# Minibinder designs against a Vibrio phage tail fiber protein

The target was a phage tail fiber protein from Vibrio, and the sequence used may represent just one domain of it.

Target sequence: MGEEKEHQKVTAYLKSNGTESKEFGDKTLVTDNYTLESPSTQWDEWNGTAWVTNQSNKHIAEYNQADSARRAAYREVSDPLYMEALRQESRGLTDEAAEYRAQADAAVELIKLNLPWPEPLTN

The site was a mostly helical surface, where alanines and larger aliphatic side chains lay among glutamates and a few other polar residues. The binder was a helical miniprotein of 67 residues.

Starting binder sequence: SEREEIDRKFLNEFFDEEIAEEVLRAIMEEIEEYGGDAIAYIKITLSVFREYKEKYREKFEEKVRQR

Computed backbone of the complex, before any changes:
């Protein structure tokens, strides 16, 4: 005679999309389109046996995120400084314009350093 | 932190090591009170950089000439 035990709820991950998960009442209820193995990243794809990170999709997503963040930083930080340099130049204030330009150049370098492109894929 | 090391590398291009650490401490102090995203971090870093460029202008200009 089997023992009556409290159901042990489990979380399982959809094989076609590892970012979707579902709670099952116990592991015997998990359907074949789910796995108990959790993906490591949002770019993981089920290969029939294990989660494997799609490095190309991860790289593309990270590149687009860095590109979008850089454009926002240029718009908010460095571009206004370059515009101020142009205003000072148009007034004949050459030394003042050079100072604004130097600040804008420093801002661009900091933006690049703090919002780097993802590392290139290697093979 | 990763951002701290990035700023240290940047600051060492413009300041002697001792001054660069002073600037970095000032940046970290400002960040601690505000927190924020990467753009806010960059704005604070540039604000402090500008302040210390003026505080140590002679040494700053000497270092930049060597670049």
């Amino acid at each position: 005679m089997g023992e009556e035990k409290e159901h042990q709820k489990v979380t399982a991950y959809l094989k076609s999309n590892g970012t979707e998960s579902k709670e099952f009442g116990d592991k015997t209820l998990v359907t074949d389109n789910y796995t108990l193995e959790s993906p490591s990243t949002q770019w993981d794809e089920w290969n029939g046996t294990a989660w494997v990170t799609n490095q190309s999709n991860k790289h593309i997503a990270e590149y687009n995120q860095a590109d979008s963040a850089r454009r926002a930083a240029y718009r908010e930080v460095s571009d206004p400084l370059y515009m101020e340099a142009l205003r000072q130049e148009s007034r004949g204030l050459t030394d003042e314009a050079a100072e604004y330009r130097a600040q804008a150049d420093a801002a661009v370098e900091l933006i690049k350093l703090n919002l780097p492109w993802p590392e290139p894929l290697t093979n | 932190s990763e951002r701290e090391e990035i700023d240290r590398k940047f600051l060492n291009e413009f300041f002697d090591e001792e001054i660069a650490e002073e600037v970095l401490r000032a940046i970290m102090e400002e960040i601690e009170e505000y927190g924020g995203d990467a753009i806010a971090y960059i704005k604070i870093t540039l604000s402090v950089f500008r302040e210390y460029k003026e505080k140590y202008r002679e040494k700053f200009e000497e270092k930049v000439r060597q670049r």

Binder helix 1 began against target A106, E109, L110 and L113. Helix 3 ran from target A73, E76 and V77, past L110, toward Q103 and E99, and helix 4 also reached E99. Throughout, residues numbered up to 67 are the binder's, and all higher numbers are the target's.

Every structure was predicted, and every binding outcome was computed from the modelled interface rather than measured. Each design was made from the best one so far, the incumbent, and compared with it.

## Design 1: K53->P

Binder K53, in helix 3, formed a salt bridge with target E99. With proline there, the design came out behind in the prediction, and no reliable binding pose emerged. Proline removes both the positive charge and a backbone hydrogen bond donor, so the lost bridge, a disturbed helix or both could have been responsible.

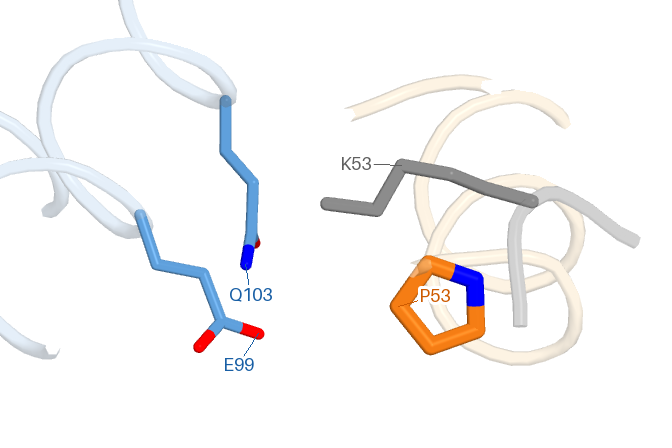
K53->P near target E99 and Q103, with the old side chain in gray, the new one in orange and target residues in blue. Here and below, any dashes link polar atoms that lie close in one sampled model; some don't hold up in repeat predictions, and the text doesn't count them.

## Design 2: F10->R

In helix 1, binder F10 lay against target A106, E109, L110 and L113. The arginine variant was predicted to bind worse and could not be placed on the target with confidence. Although E109 offered a possible charge partner, the patch was mostly nonpolar and probably suited a phenyl ring better than a group that is costly to strip of water.

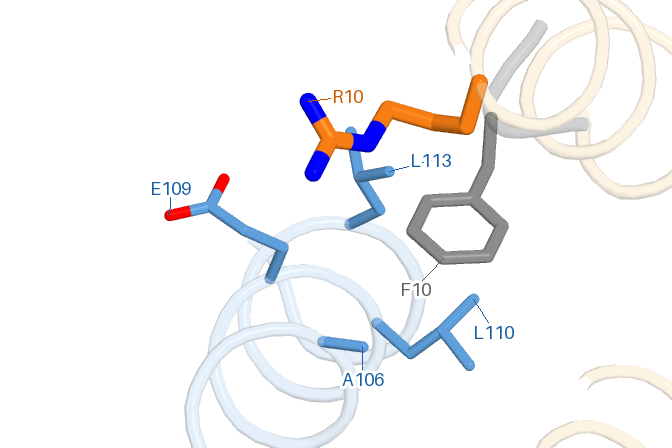
F10->R laid onto the earlier pose, beside target A106, E109, L110 and L113.

## Design 3: L46->Y

Binder L46, in helix 3, nestled among target V77, A107 and L110. Changing it to tyrosine ranked lower, leaving the starting sequence as the incumbent. The modelled pose was too uncertain to interpret, but a longer, rigid ring tipped with a hydroxyl may have fitted poorly into this aliphatic space.

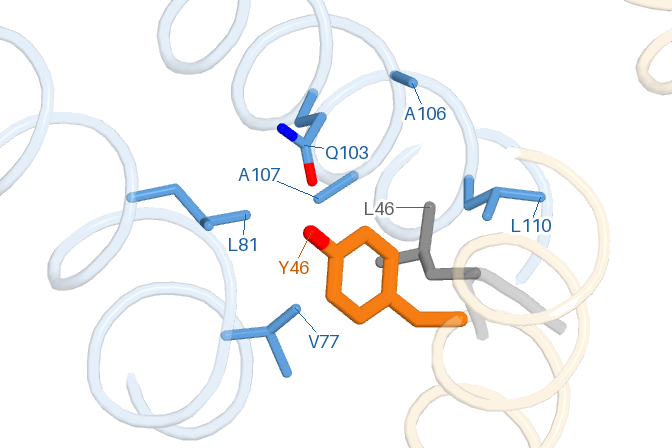
L46->Y among target V77, L81, Q103, A106, A107 and L110.

## Design 4: R3->K/D7->I/I42->V

In binder helix 1, R3 only grazed target N114, and D7 made marginal contact with L110 and N114. In helix 3, I42 rested on target I111, N114 and L115. This design came out far ahead in the prediction and became the incumbent, with all three changes carried forward.

The binder settled into a shifted pose, with K3 against target L113, I7 against L110, and V42 against A107 and L110. Binder E2 picked up L113, and I6 picked up E109 and L110, while F10 left L110 and L46 left both A107 and L110. Replacing a carboxylate beside L110 with a hydrocarbon plausibly helped, and the smaller valine may have let helix 3 reseat. The changes arrived together, however, so none could be credited alone.

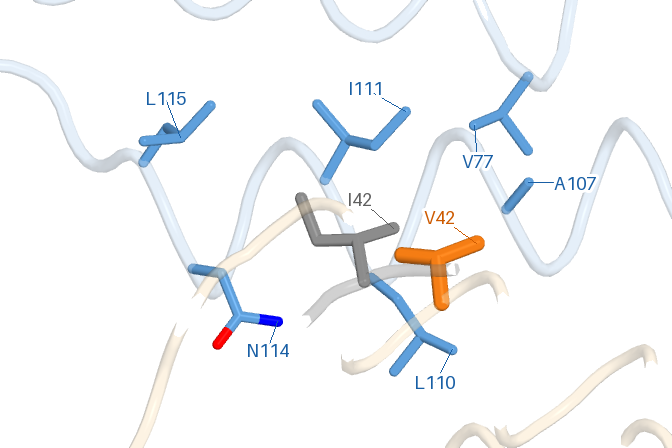
I42->V with target V77, A107, L110, I111, N114 and L115.

## Design 5: Y41->F/R50->K/K53->E

All three positions were in binder helix 3. Y41 touched target L110, R50 hydrogen bonded to Q103, and K53 lay along E99 in a salt bridge. The combination was computed to be strongly unfavorable.

In the altered pose, F41 met target N114 and K50 scarcely reached Q103. E53 made a hydrogen bond to Q103 but put its negative charge near E99. Turning an attraction into a repulsion was a likely cost, and so was losing the arginine's hydrogen bond, though their effects could not be separated.

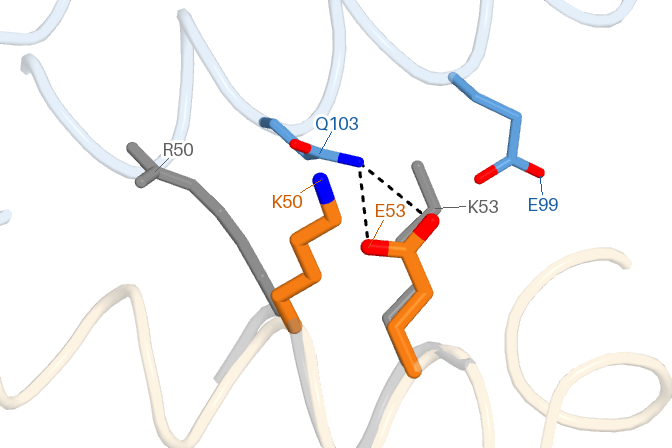
K53->E and R50->K near target E99 and Q103, with the old binder laid onto the new pose.

## Design 6: I6->V

Binder I6, in helix 1, sat against target E109 and L110. With valine, the design was predicted to bind better, and it became the incumbent on which the next changes were made.

V6 kept the same partners, and binder K3 gained packing against target N114. Valine is branched like isoleucine but one carbon smaller, so it may have allowed helix 1 to sit a little more snugly.

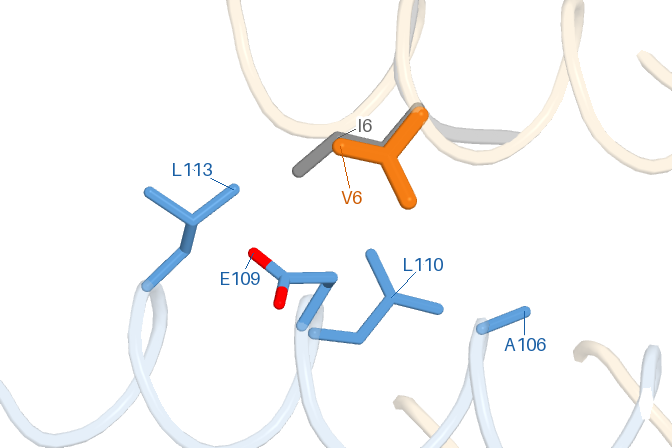
I6->V beside target A106, E109, L110 and L113.

## Design 7: F10->I/I39->R/F49->L

By now binder F10 covered target A102, Q103 and A106. In helix 3, I39 touched target A73 and E76, and F49 leaned on Q103. The triple change ranked far lower than the incumbent.

The pose moved. I10 contacted A106 and L110, while R39 only brushed E76 and L49 hardly met Q103. Helix 1 traded several contacts, including a loss of the one between binder K3 and target N114. Removing both rings around Q103 may have undermined the fit, but the arginine replacing a nonpolar contact could also have contributed.

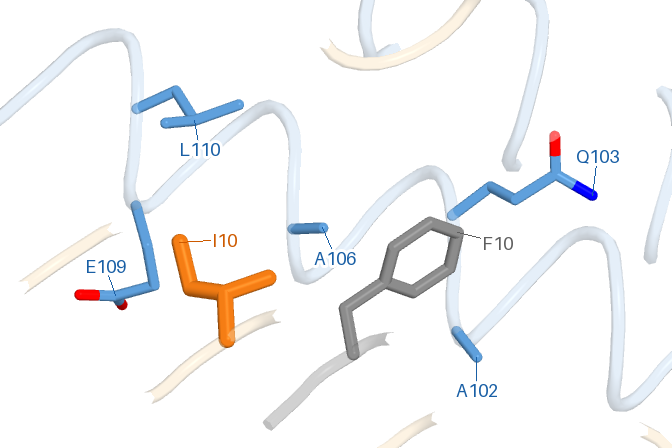
F10->I with target A102, Q103, A106, E109 and L110.

## Design 8: E2->F/I39->R/R50->Q

Binder E2, at the start of helix 1, rested on target L113. I39 lay against target A73 and E76, and R50 donated its hydrogen bond to Q103. The prediction put this design far behind, with no dependable pose from which to read contacts. Arginine may have been awkward beside A73, and glutamine may have been too short to stand in for R50, but neither idea was tested alone.

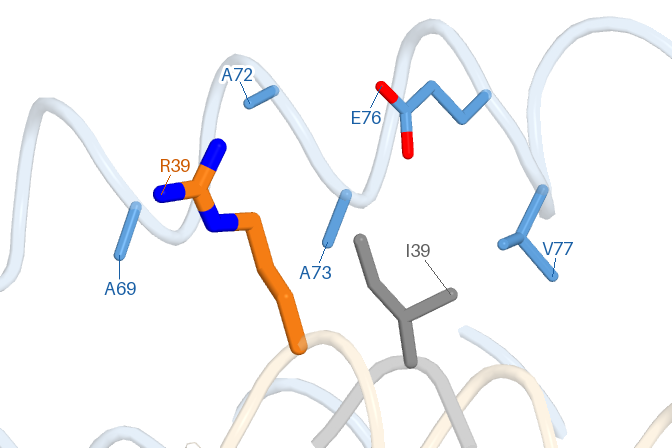
I39->R near target A69, A72, A73, E76 and V77.

## Design 9: F10->A/K43->Y/R67->Q

Binder F10 covered target A102, Q103 and A106. K43, in helix 3, stretched across E76 and V77 and formed a salt bridge with E76, while the terminal loop residue R67 just skimmed target A98. Predicted binding was much worse, and the binder's placement became uncertain. Losing a large nonpolar side chain and a salt bridge together seemed a likelier explanation than the change at the tail.

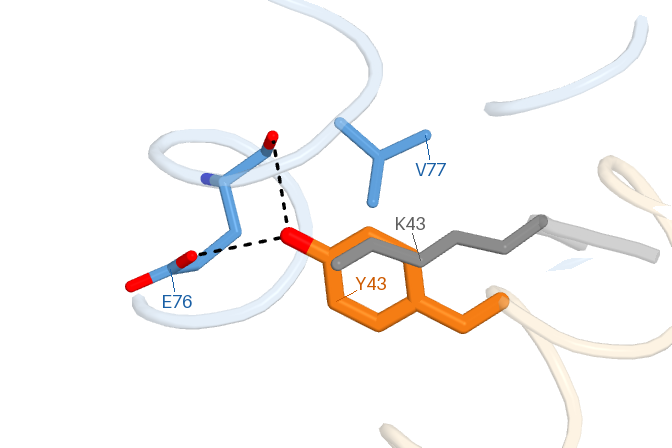
K43->Y beside target E76 and V77.

## Design 10: K3->Q

In helix 1, binder K3 contacted target L113 and N114 and hydrogen bonded to the latter. Glutamine ranked about level with it, so the incumbent kept lysine.

Q3 preserved the hydrogen bond and lay against L110 and L113, although binder A38 lost its contact with N114. A long polar side chain apparently sufficed here without a positive charge.

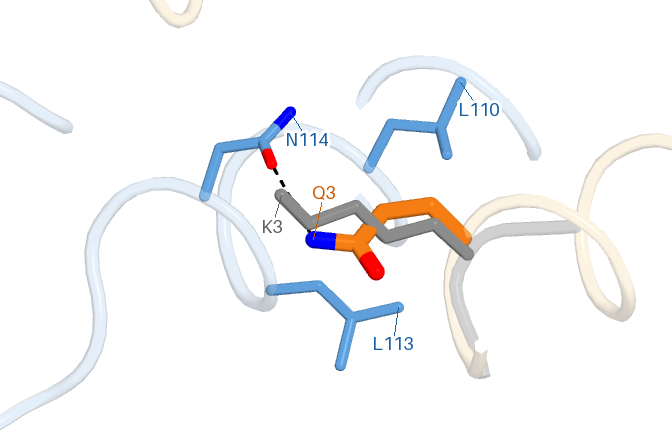
K3->Q with target L110, L113 and N114.

## Design 11: E2->I/T45->N/F60->Y

These changes spanned binder helices 1, 3 and 4, where E2 touched target L113, T45 touched L110 and F60 touched E99. Together they were computed to be highly unfavorable.

Neither I2 nor Y60 held a consistent target contact. N45 stayed on L110, but binder V6, I39 and Y41 lost E109, E76 and L110, respectively. New contacts from V6 to L113 and from V42 to I111 evidently did not compensate. A polar amide against leucine and looser edges to the interface were both plausible costs.

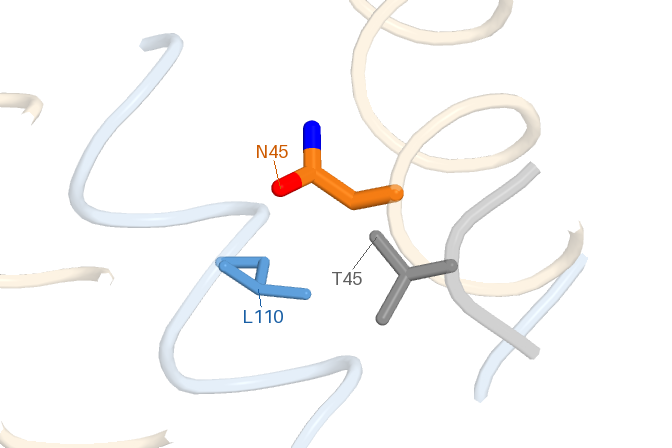
T45->N next to target L110.

## Design 12: Y41->K

Binder Y41, in helix 3, lay against target L110 and N114. Lysine left the prediction essentially unchanged and was not carried forward. K41 made only glancing contact with N114, which suggested that the tyrosine's packing had added little. A residue can touch the target without carrying much of the interface.

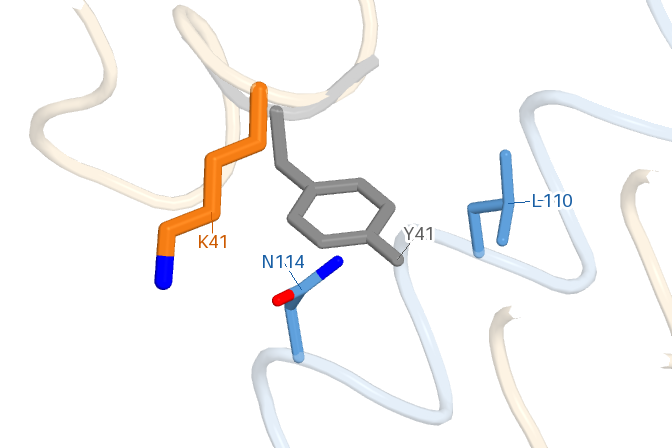
Y41->K beside target L110 and N114.

## Design 13: F49->P

The ring of binder F49 rested on target Q103 from within helix 3. The proline variant came out far behind in the prediction.

P49 had no stable target contact, and the losses spread. Binder R50 gave up its hydrogen bond to Q103, and both K53 and F60 lost their packing against E99. That pattern suggested a distorted helix on top of the missing ring, so it did not reveal the value of phenylalanine itself.

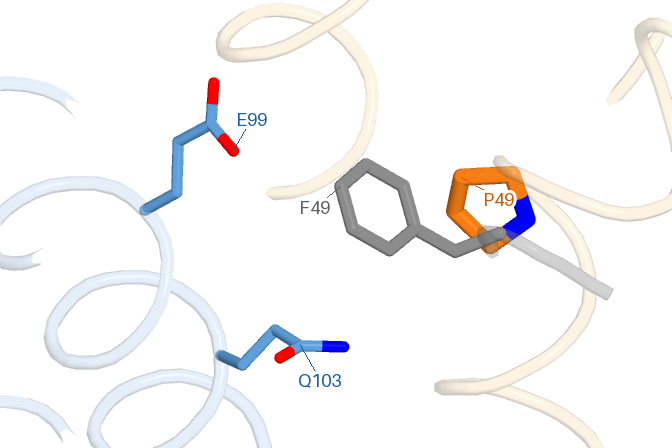
F49->P near target E99 and Q103.

## Design 14: I7->W

Binder I7, in helix 1, pressed against target L110. Tryptophan in its place was predicted to bind worse.

W7 still reached L110, but its neighbors rearranged. Binder K3 gained L110 and V42 gained V77, while T45 lost L110. The bulky indole may have crowded the side chains that shared this leucine, offsetting any benefit from its larger nonpolar surface.

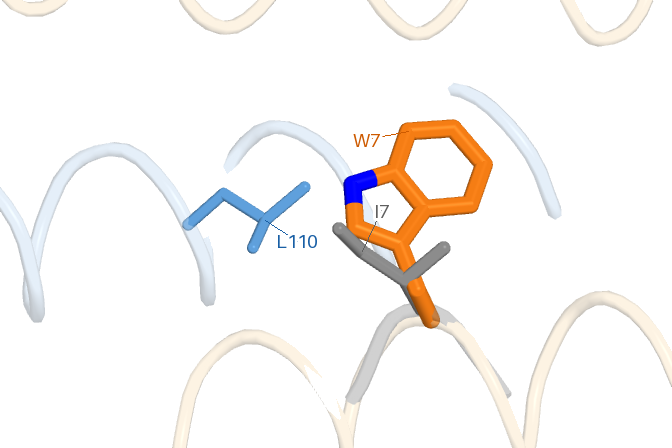
I7->W against target L110.

## Design 15: R50->L

From helix 3, binder R50 hydrogen bonded to target Q103. Changing it alone to leucine ranked much lower.

L50 still touched Q103, but its side chain could not make the bond, and the pose shifted. At the far end of the interface, binder E2 and K3 came off L113 and K3 lost its packing on N114, while V6 gained L113 and F10 gained E109 and L110. The arginine's reach and polar tip probably helped hold the whole binder in register.

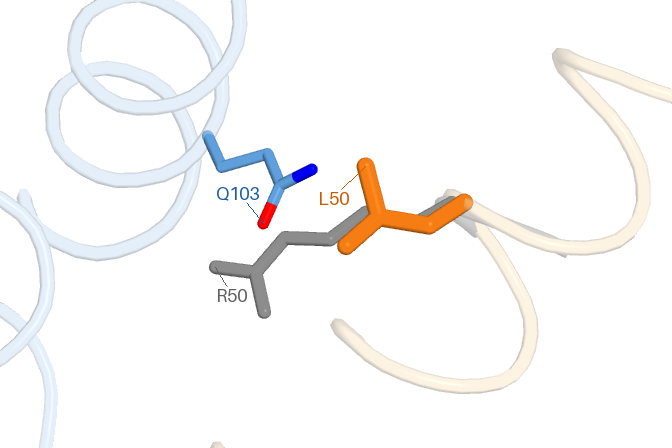
R50->L beside target Q103, with the old binder laid onto the new pose.

## Design 16: I7->L/F10->Y/Y41->N

Binder I7 contacted target L110, F10 covered A102, Q103 and A106, and Y41 touched L110 and N114. This design was predicted to bind far worse.

L7 retained L110 and N41 hydrogen bonded to N114, but Y10 kept only A106, and binder V6 lost both E109 and L110. The added hydroxyl at position 10 or the different branching at position 7 may have unseated helix 1. Position 41 had tolerated lysine, which made it a weaker suspect without clearing asparagine.

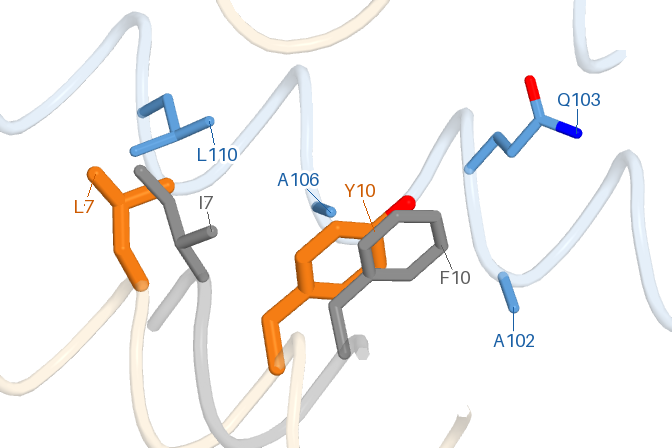
F10->Y and I7->L with target A102, Q103, A106 and L110.

## Design 17: F10->K

Here binder F10, lying over target A102, Q103 and A106, was changed on its own. Lysine was computed to be unfavorable. K10 held on to A106 alone, presumably because a slender, charged chain could not cover the patch as a flat ring did. The earlier arginine variant had pointed the same way.

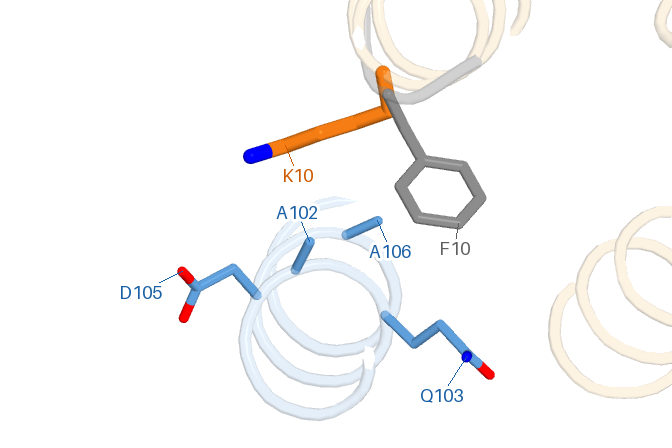
F10->K near target A102, Q103, D105 and A106.

## Design 18: E2->K

Binder E2 rested on target L113 at the start of helix 1. Reversing its charge produced roughly a tie in the prediction, and the incumbent stood. K2 made the same contact, so the aliphatic stem common to both residues probably mattered more than the sign of the charge.

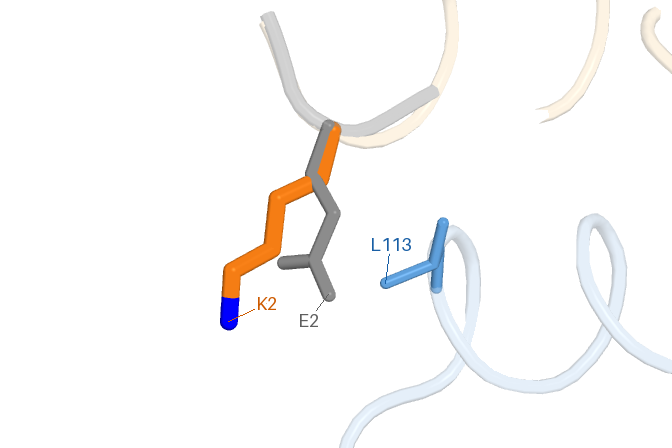
E2->K beside target L113.

## The overall best: R3->K/I6->V/D7->I/I42->V

Design 6, which included the changes from design 4, finished as the best. It ranked far higher than the starting binder, and its interface was predicted with confidence.

Final binder sequence: SEKEEVIRKFLNEFFDEEIAEEVLRAIMEEIEEYGGDAIAYVKITLSVFREYKEKYREKFEEKVRQR

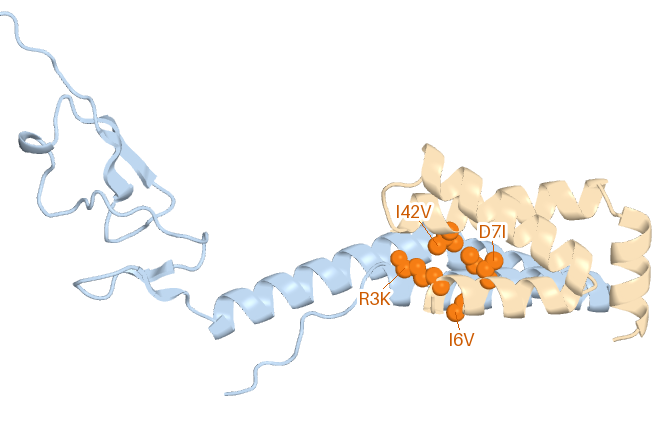
The whole final complex, with the target in pale blue, the binder in pale orange and the side chains that differ from the start as orange spheres.

## What this target wants from a binder

The predictions favored compact, largely nonpolar side chains around target L110, supplied by binder V6, I7, V42 and T45. Fit seemed to count for more than bulk: valine ranked above isoleucine at position 6, while tryptophan at 7 and tyrosine at 46 ranked below the smaller residues they replaced. Over target A102, Q103 and A106, phenylalanine was preferred at position 10. Every design that replaced it fell behind, though only arginine and lysine were tested alone.

Around that core, the predictions favored long, basic side chains, with R50 hydrogen bonding to target Q103 and K53 pairing with E99. R50 had the clearest support from a single change. The best model also kept K43 paired with target E76, I39 on A73, F49 on Q103 and F60 on E99, although the evidence for these, as for K53, came from combined changes or proline.

There was more freedom near target L113 and N114, where lysine at 2, glutamine at 3 and lysine at 41 each made little computed difference. The predictions argued against proline in helix 3, charge at position 10, oversized rings at 7 or 46, a nonpolar replacement for R50 and, less certainly, an acidic residue facing target E99.